# Designing a minibinder for a DUF866 domain protein

The target is a DUF866 domain protein from sordariomyceta.

Target sequence: MYALTLTAELNGVTDLRPKDTAENPFWYTFTVQCTSCRETHGNPVSVSRFETNELSGSRGEANFVWKCKNCKRESSCSIKTAPKPYAQSEPPKQQTIIEFDCRGLEFTDFTPEGEWLADGIESNTKFEGIDLQEGEWYEYDEKANDEVSIKDLKWEIKRA

Starting binder, 64 residues: NQEEREYEAMLAGMTLDEAFAEFRRRKEELKNLRGGKISRREMNRQYHYFMKAFFEFLRLKRAQ

Predicted starting complex, target first:
């Protein structure tokens, strides 16, 4: 079992989380390495907790099924739980966002594509469409009459 | 460079409402460019201009 974790500086916002529902699924984008041949593949992969894909030989299903282009082995990944919101803290703490059950593959890097959500910490302003790909995000909270930000994002994939 | 200085001069001449509109415009443009055929270098440059517009808005807001 592996966990995607985040440490980030949140200013004026809290509960940073992917927009991840059955109606609007989030796709977690990773660099992948085959555990059989140890080949790291240049093209990232994306995993959704709402996808169902069959394993070969009627061996059941997973959210993500992947075949190593080098050694041809079939591998899989499943996500059993919804993502956890990242809560603002002083100082920033490392927190688990989501856990993965990977078999035959490892994720070696995460790219925060897709839409993220956060709430104004006192204002409860709903920030949608947050893009984290540049490693920081800035906005003005009109209710709070103050700037808000998310910055210094550090993603880590750890054994859980 | 010359383009950056010209943009900064344009920002410096804006009212608070104009600066707010400008940084919001830049932010929406970044959203539209993401995932398109734009290079990483060009995306980073556009993000840089968004940052200039946003911080000019904040400067004007704080001066009120």
């Amino acid at each position: 079992m592996y966990a995607l974790t985040l440490t980030a500086e949140l200013n004026g916002v809290t509960d940073l989380r992917p927009k991840d529902t059955a109606e609007n699924p989030f796709w977690y984008t990773f660099t992948v390495q085959c555990t059989s041949c140890r080949e790291t593949h240049g093209n990232p992969v994306s995993v959704s907790r709402f996808e169902t894909n069959e394993l070969s030989g009627s061996r059941g299903e997973a959210n993500f099924v992947w075949k190593c282009k080098n050694c041809k082995r079939e591998s899989s990944c499943s996500i059993k739980t919804a993502p956890k919101p990242y809560a603002q803290s002083e100082p920033p703490k490392q927190q688990t966002i989501i856990e993965f059950d990977c078999r035959g593959l490892e994720f070696t890097d995460f790219t925060p594509e897709g839409e993220w959500l956060a709430d104004g910490i006192e204002s409860n302003t709903k920030f949608e469409g947050i893009d984290l790909q540049e490693g920081e995000w800035y906005e003005y909270d009109e209710k709070a009459n103050d700037e808000v930000s998310i910055k210094d994002l550090k993603w880590e994939i750890k054994r859980a | 460079n010359q383009e950056e200085r010209e943009y900064e001069a344009m920002l410096a001449g804006m009212t608070l409402d104009e600066a707010f509109a400008e940084f919001r415009r830049r932010k929406e443009e970044l959203k539209n460019l993401r995932g398109g055929k734009i290079s990483r270098r060009e995306m980073n440059r556009q993000y840089h201009y968004f940052m200039k517009a946003f911080f000019e808005f904040l400067r004007l807001k704080r001066a009120q």

All structures and binding effects described here are predicted by computation, and none has been measured in a laboratory.

## The face toward the target's tyrosines

Trial 1 makes two changes to the binder, Phe23Tyr in helix 2 and Phe55Leu in helix 3, and scores above the starting design. Phe23 only grazes target Glu139 and Tyr140, whereas tyrosine, with its added hydroxyl, packs against Tyr140 and hydrogen-bonds to its backbone. Leu55 gives up the contact that phenylalanine made with target Tyr138.

Elsewhere, binder Arg40 gains a salt bridge to target Asp131, while binder Arg24 loses its bridge to target Glu139 and binder Lys27 its hydrogen bond to the backbone of target Tyr138. The new bond at position 23 may help, but neither change is tested alone. Both are kept, and this design becomes the incumbent, the one on which further changes are made.

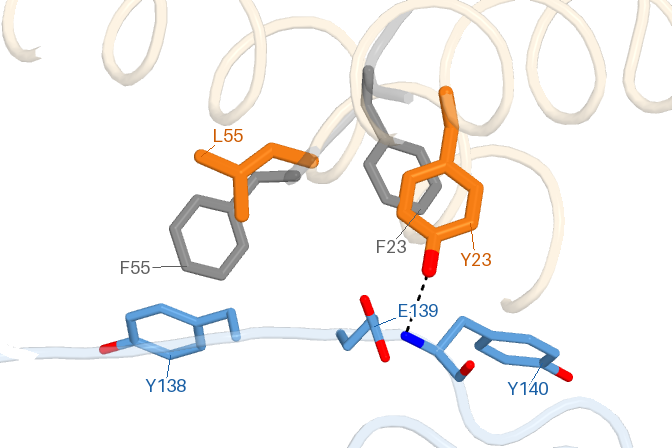
Phe23Tyr and Phe55Leu near target Tyr138, Glu139 and Tyr140, with old side chains in gray, new ones in orange and target residues in blue. The close-ups each come from a single predicted structure, whose polar contacts are dashed; a bond that most other predictions lack is treated as absent in the text.

Trial 2, Met43Gln with Phe50Arg in helix 3, scores far below the incumbent. The original residues make only glancing contact, Met43 with target Asp131 and Phe50 with target Tyr138, yet the variant cannot be placed reliably on the target. Those contacts do not explain so large a drop. Possibly the two hydrophobic side chains support the binder's own fold.

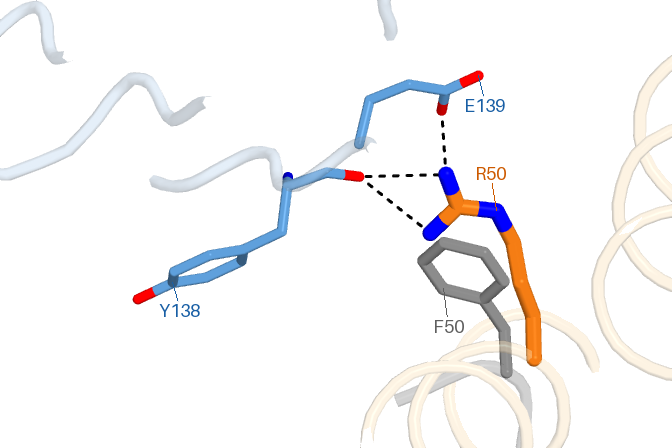
Phe50Arg beside target Tyr138 and Glu139.

## Polar contacts along both helices

Trial 3 combines Tyr23Phe, Lys27Leu and Arg34Lys in helix 2, and the result scores far below the incumbent. No trustworthy pose emerges, so only the old contacts can guide us. Phenylalanine cannot make Tyr23's hydrogen bond, and leucine cannot make Lys27's salt bridge to target Glu139. Arg34 pairs with target Asp131 and bonds to the backbone of target Gly129, a double role that lysine's single amino group may fill less well.

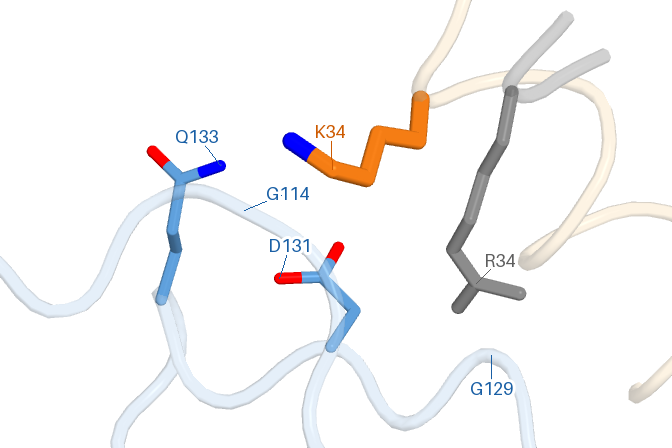
Arg34Lys with target Gly129, Asp131 and Gln133.

In trial 4, Tyr47Arg and Lys61Phe in helix 3 score far below the incumbent. Tyr47 lies against target Glu134 and Glu136 and hydrogen-bonds to the latter, while Lys61 hydrogen-bonds to target Asn145. The variant's placement is uncertain. Arginine might seem a natural partner for glutamates, but it may not replace the packing of a broad ring, and Phe61 has no side-chain donor.

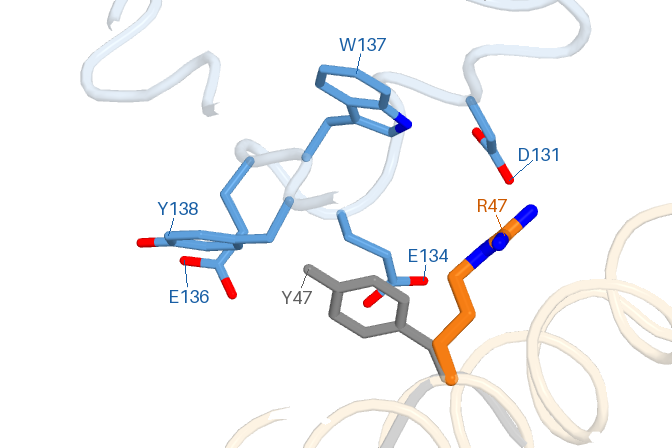
Tyr47Arg laid onto the earlier design's pose, near target Glu134, Glu136 and Tyr138.

## The end of helix 3

Trial 5 introduces Leu58Asn and Arg62Val, which together score far below the incumbent. Leu58 packs against target Tyr140 and Glu147, and Arg62 forms a salt bridge with that same glutamate. The variant has no dependable pose, plausibly because asparagine is a poor hydrophobic partner and valine carries no charge.

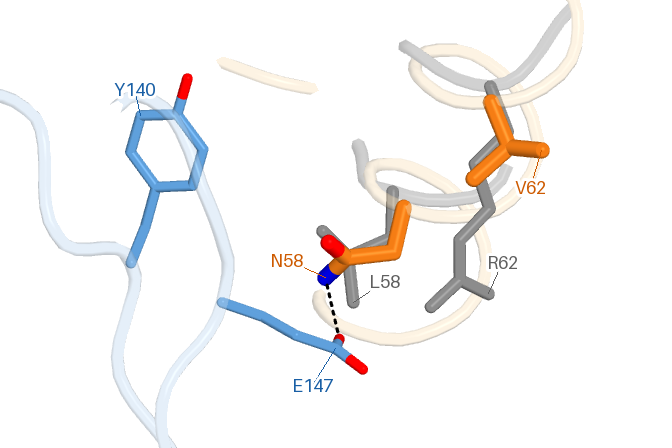
Leu58Asn and Arg62Val next to target Tyr140 and Glu147.

With Met51Leu and Leu58Lys, trial 6 scores far below the incumbent. Met51 rests on target Tyr138, and branched leucine may fit that spot less readily than flexible methionine. Lysine puts a charge where Leu58 covers target Tyr140, though Glu147 is also near. The model settles on no clear complex, so either explanation is tentative.

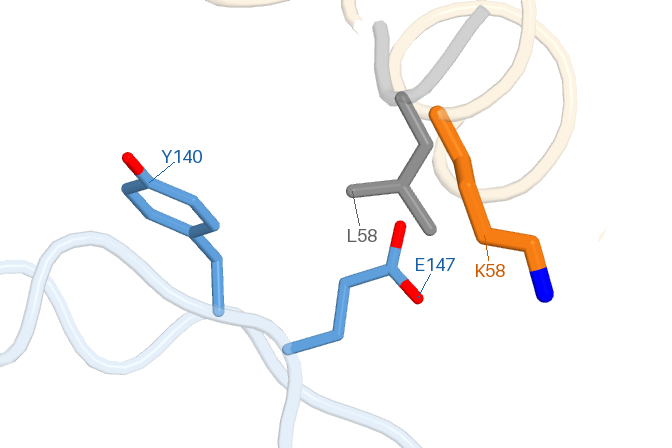
Leu58Lys next to target Tyr140 and Glu147.

Trial 7 pairs Tyr23Phe with Leu58Ile and scores above the incumbent. Phe23 loses the hydrogen bond to target Tyr140, but two bonds absent since trial 1 return: binder Arg24 to target Glu139, and binder Lys27 to the backbone of target Tyr138. Binder Arg40 lets go of target Asp131.

Ile58 touches the same target residues as leucine, Tyr140 and Glu147, so any benefit there may come from its shape. The hydroxyl at position 23 is evidently dispensable, which shifts suspicion in trial 3 toward the other two changes. This design is the new incumbent, with Leu55 and Ile58 as its only differences from the start.

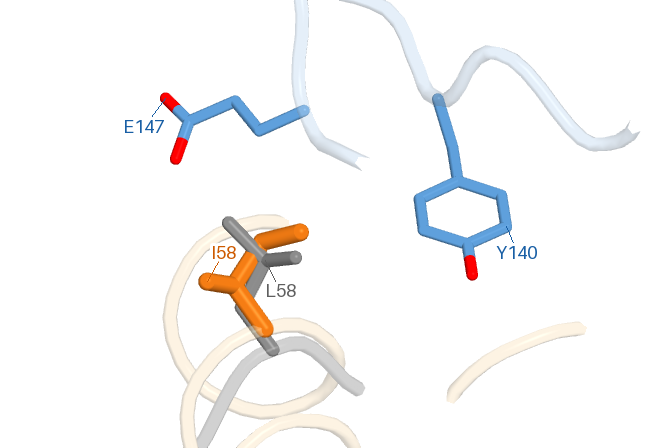
Leu58Ile against target Tyr140 and Glu147.

Trial 8 tries Lys61Ser and Arg62Leu, and scores far below the incumbent. Serine is probably too short to lie along target Tyr140 as Lys61 does, and leucine cannot keep Arg62's salt bridge to target Glu147. The pose becomes unreliable, perhaps also because two positive charges have left an acidic neighborhood.

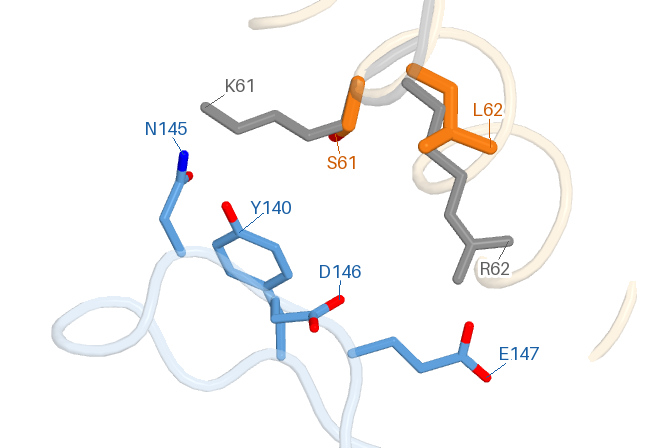
Lys61Ser and Arg62Leu laid onto the earlier design's pose, near target Tyr140, Asn145 and Glu147.

The changes in trial 9 are Ile58Leu and Arg62Lys, and the design scores far below the incumbent. Lys62 keeps the salt bridge to target Glu147. Leu58 also touches Glu147 but no longer reaches target Tyr140, and binder Phe54 loses its contact with Glu147. Leucine did reach Tyr140 in earlier designs, so the looser packing may reflect the combination. Preserving charge and hydrophobicity is not enough here.

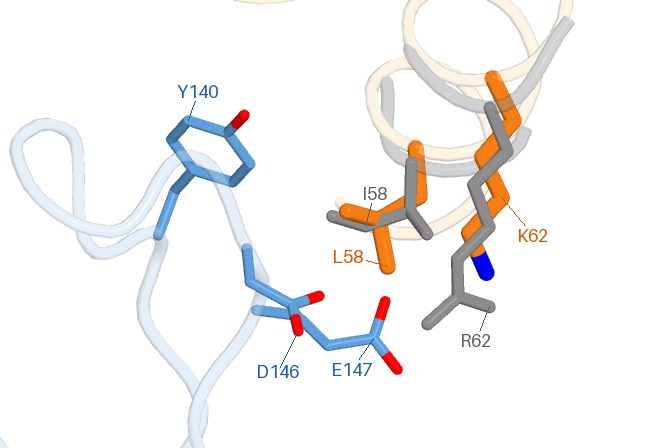
Ile58Leu and Arg62Lys with target Tyr140, Asp146 and Glu147.

## The middle of the interface

Trial 10 brings in Arg24Lys, Lys27Gln and Tyr47Leu, scoring far below the incumbent. Lys24 still pairs with target Glu139. Gln27 keeps the hydrogen bond to the backbone of target Tyr138 but loses both packing and salt bridge with Glu139. Leu47 touches target Glu134 but no longer Glu136. These losses seem to outweigh new contacts elsewhere, including a salt bridge from binder Arg40 to target Glu134.

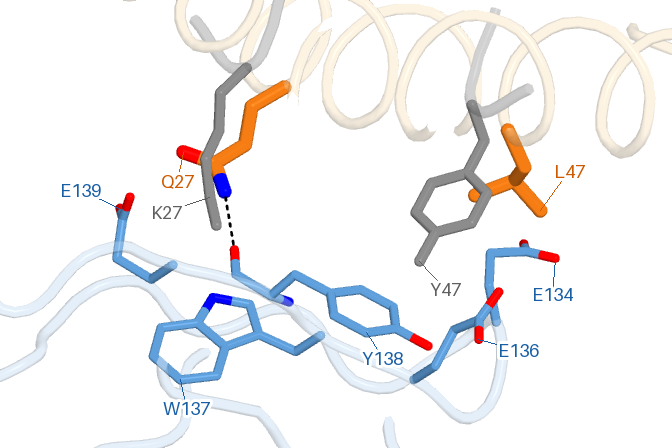
Lys27Gln and Tyr47Leu along target Glu134, Glu136, Tyr138 and Glu139.

Met51Lys and Ile58Met make up trial 11, which scores far below the incumbent. Lys51 still packs on target Tyr138 and adds a salt bridge to target Glu136, while Met58 retains both of isoleucine's partners. Apart from binder Arg34 slipping off target Gln133, little is lost, so the contacts do not account for the drop. Partly burying a charge may cost more than the new bridge repays.

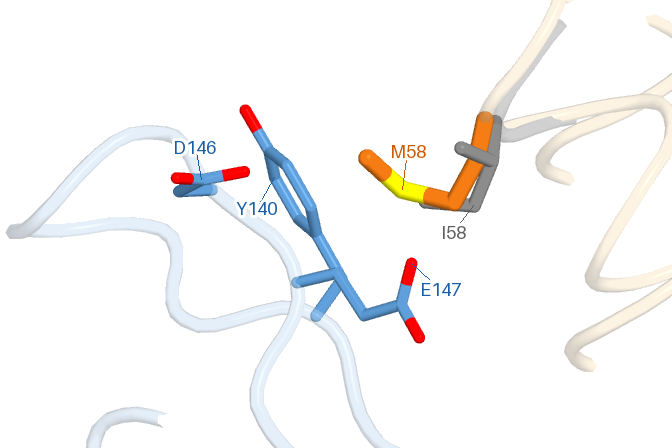
Ile58Met beside target Tyr140, Asp146 and Glu147.

Trial 12, Phe54Leu plus Ile58Leu, scores far below the incumbent. Phe54 spans target Tyr138, Glu139 and Glu147, and Ile58, one helical turn away, covers target Tyr140 and Glu147. No convincing pose is found. Shrinking the ring while reshaping its neighbor may spoil a shared packing surface.

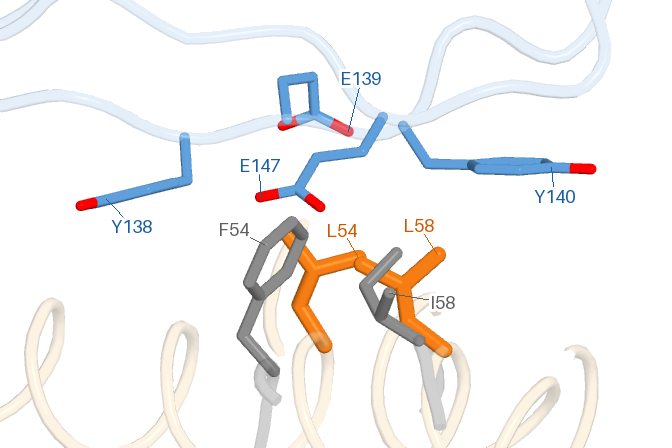
Phe54Leu and Ile58Leu facing target Tyr138, Glu139, Tyr140 and Glu147.

In trial 13 the changes are Phe54Leu and Phe57Leu, and the variant scores far below the incumbent. Leu54 packs on target Tyr138, Glu139 and Tyr140 but not Glu147, and Leu57 stays on Tyr140. Helix 2, however, rearranges its contacts. Binder Arg24 switches from target Glu139 to Glu142, binder Lys27 loses its bond to the target backbone, and binder Arg34 loses its bridge to target Asp131. The two rings may therefore help set how the whole binder sits.

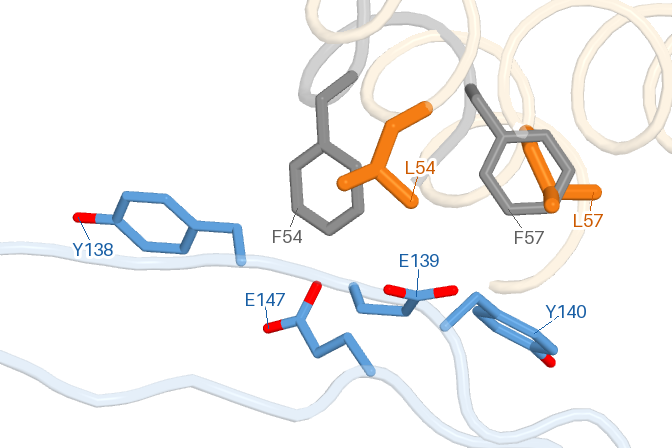
Phe54Leu and Phe57Leu facing target Tyr138, Glu139, Tyr140 and Glu147.

Trial 14 joins Tyr47Met to Ile58Leu and scores far below the incumbent. Methionine offers neither the ring nor the hydroxyl that Tyr47 presents to target Glu134 and Glu136, and the binder's position becomes uncertain. Since other designs with Leu58 hold a pose, position 47 is the likelier cause of that uncertainty, though leucine may contribute to the drop.

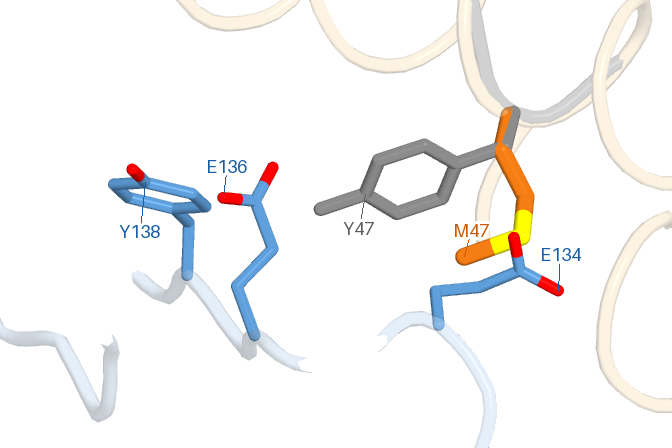
Tyr47Met laid onto the earlier design's pose, near target Glu134, Glu136 and Tyr138.

## The acidic residues around the tyrosines

Trial 15 tests Lys27His and Lys61Met, which score far below the incumbent. Lys27 both bonds to the backbone of target Tyr138 and pairs with target Glu139, and histidine is shorter and mostly neutral. Methionine could mimic Lys61's packing on target Tyr140 but lacks its charge. With no reliable pose to inspect, the loss of two positive charges is only a plausible cause.

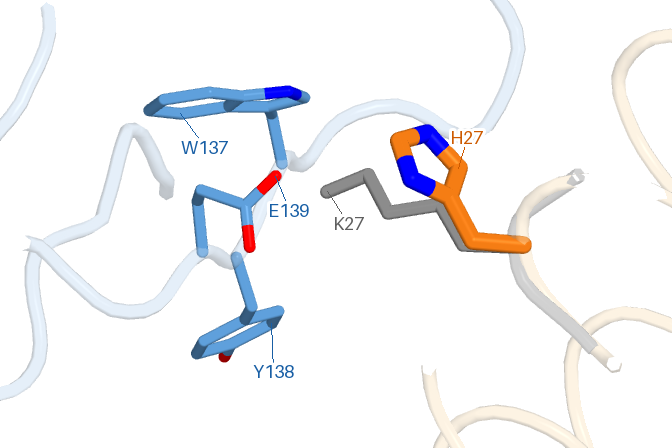
Lys27His laid onto the earlier design's pose, by target Trp137, Tyr138 and Glu139.

With Arg34Lys and Phe57Tyr, trial 16 scores far below the incumbent. Arg34 bridges target Asp131 and Glu134 while packing on Gln133, a job suited to its wide guanidinium group. Tyr57 adds a hydroxyl to the ring that meets target Tyr140. As in trial 3, a design with Lys34 cannot be docked with confidence, which suggests that arginine matters without proving it.

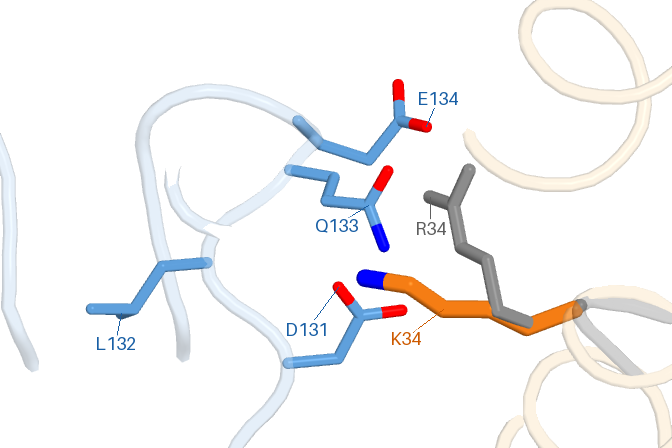
Arg34Lys laid onto the earlier design's pose, near target Asp131, Gln133 and Glu134.

Trial 17 combines Arg24Gln, Leu30Ile and Tyr47Trp, and scores above the incumbent. Gln24 replaces the salt bridge to target Glu139 with a hydrogen bond. Ile30 just brushes target Glu134, where leucine had no lasting contact. Trp47 gives up tyrosine's hydrogen bond but packs on target Tyr138 as well as Glu134 and Glu136.

Binder Lys31 also gains a backbone bond to target Gly129 and packs on Asp131, while binder Lys27 and Phe54 each lose some packing. The larger ring is an appealing explanation, consistent with the poor showing of designs lacking an aromatic at 47, but it is not isolated. All three changes pass into the new incumbent.

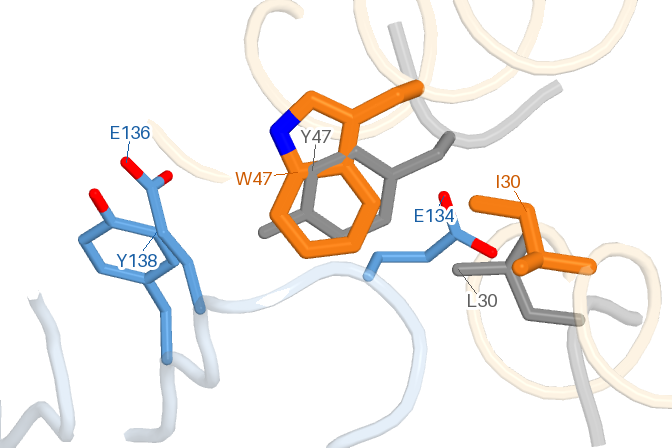
Tyr47Trp and Leu30Ile with target Glu134, Glu136 and Tyr138.

Trial 18 makes Met43Ser, Phe50Ile and Lys61Arg, and scores far below the incumbent. Met43 now packs on target Glu134 and Phe50 on target Tyr138, and both replacements are smaller. Lys61 lies on target Tyr140 and pairs with Glu142, which arginine could do in principle. The pose is again doubtful, and the echo of trial 2 points tentatively to positions 43 and 50.

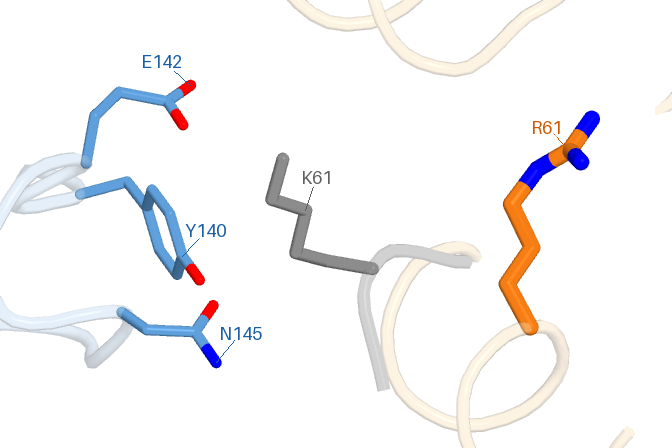
Lys61Arg laid onto the earlier design's pose, near target Tyr140, Glu142 and Asn145.

## The interface as a whole

The best design is that of trial 17, carrying Arg24Gln, Leu30Ile, Tyr47Trp, Phe55Leu and Leu58Ile. It scores far above the start, and its interface is predicted with confidence.

Final binder: NQEEREYEAMLAGMTLDEAFAEFQRRKEEIKNLRGGKISRREMNRQWHYFMKAFLEFIRLKRAQ

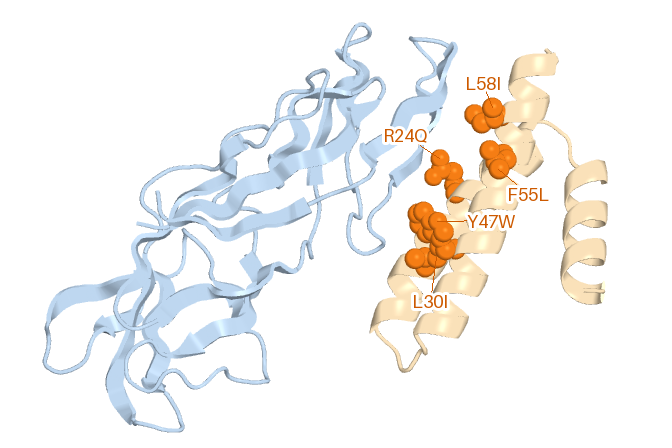
The final complex, with the target in pale blue, the binder in pale orange and side chains that differ from the start as orange spheres.

The predictions favor a hydrophobic face on helix 3 that covers target Tyr138 and Tyr140. On the binder, that means a large aromatic at 47, Phe50, Met51 and Phe54 against the first tyrosine, and Phe57 and Ile58 against the second, with Met43 resting on target Glu134.

Around this face, they favor long, positively charged side chains that meet the target's acids: binder Lys27 with Glu139, Arg34 with Asp131 and Glu134, Arg40 with Glu134, Lys61 with Glu142, and Arg62 with Glu147. Binder Lys27 and Lys31 also bond to the target backbone. There is some latitude, since position 24 accepts neutral glutamine, 23 needs no hydroxyl and 55 needs no ring.

The predictions argue against shrinking the central aromatics, putting polar or charged residues into the hydrophobic face, removing the charges at 27, 61 and 62, and assuming that lysine can stand in for arginine at 34 or 62. Because every trial changes several residues, these preferences are firmer as a pattern than at any single position.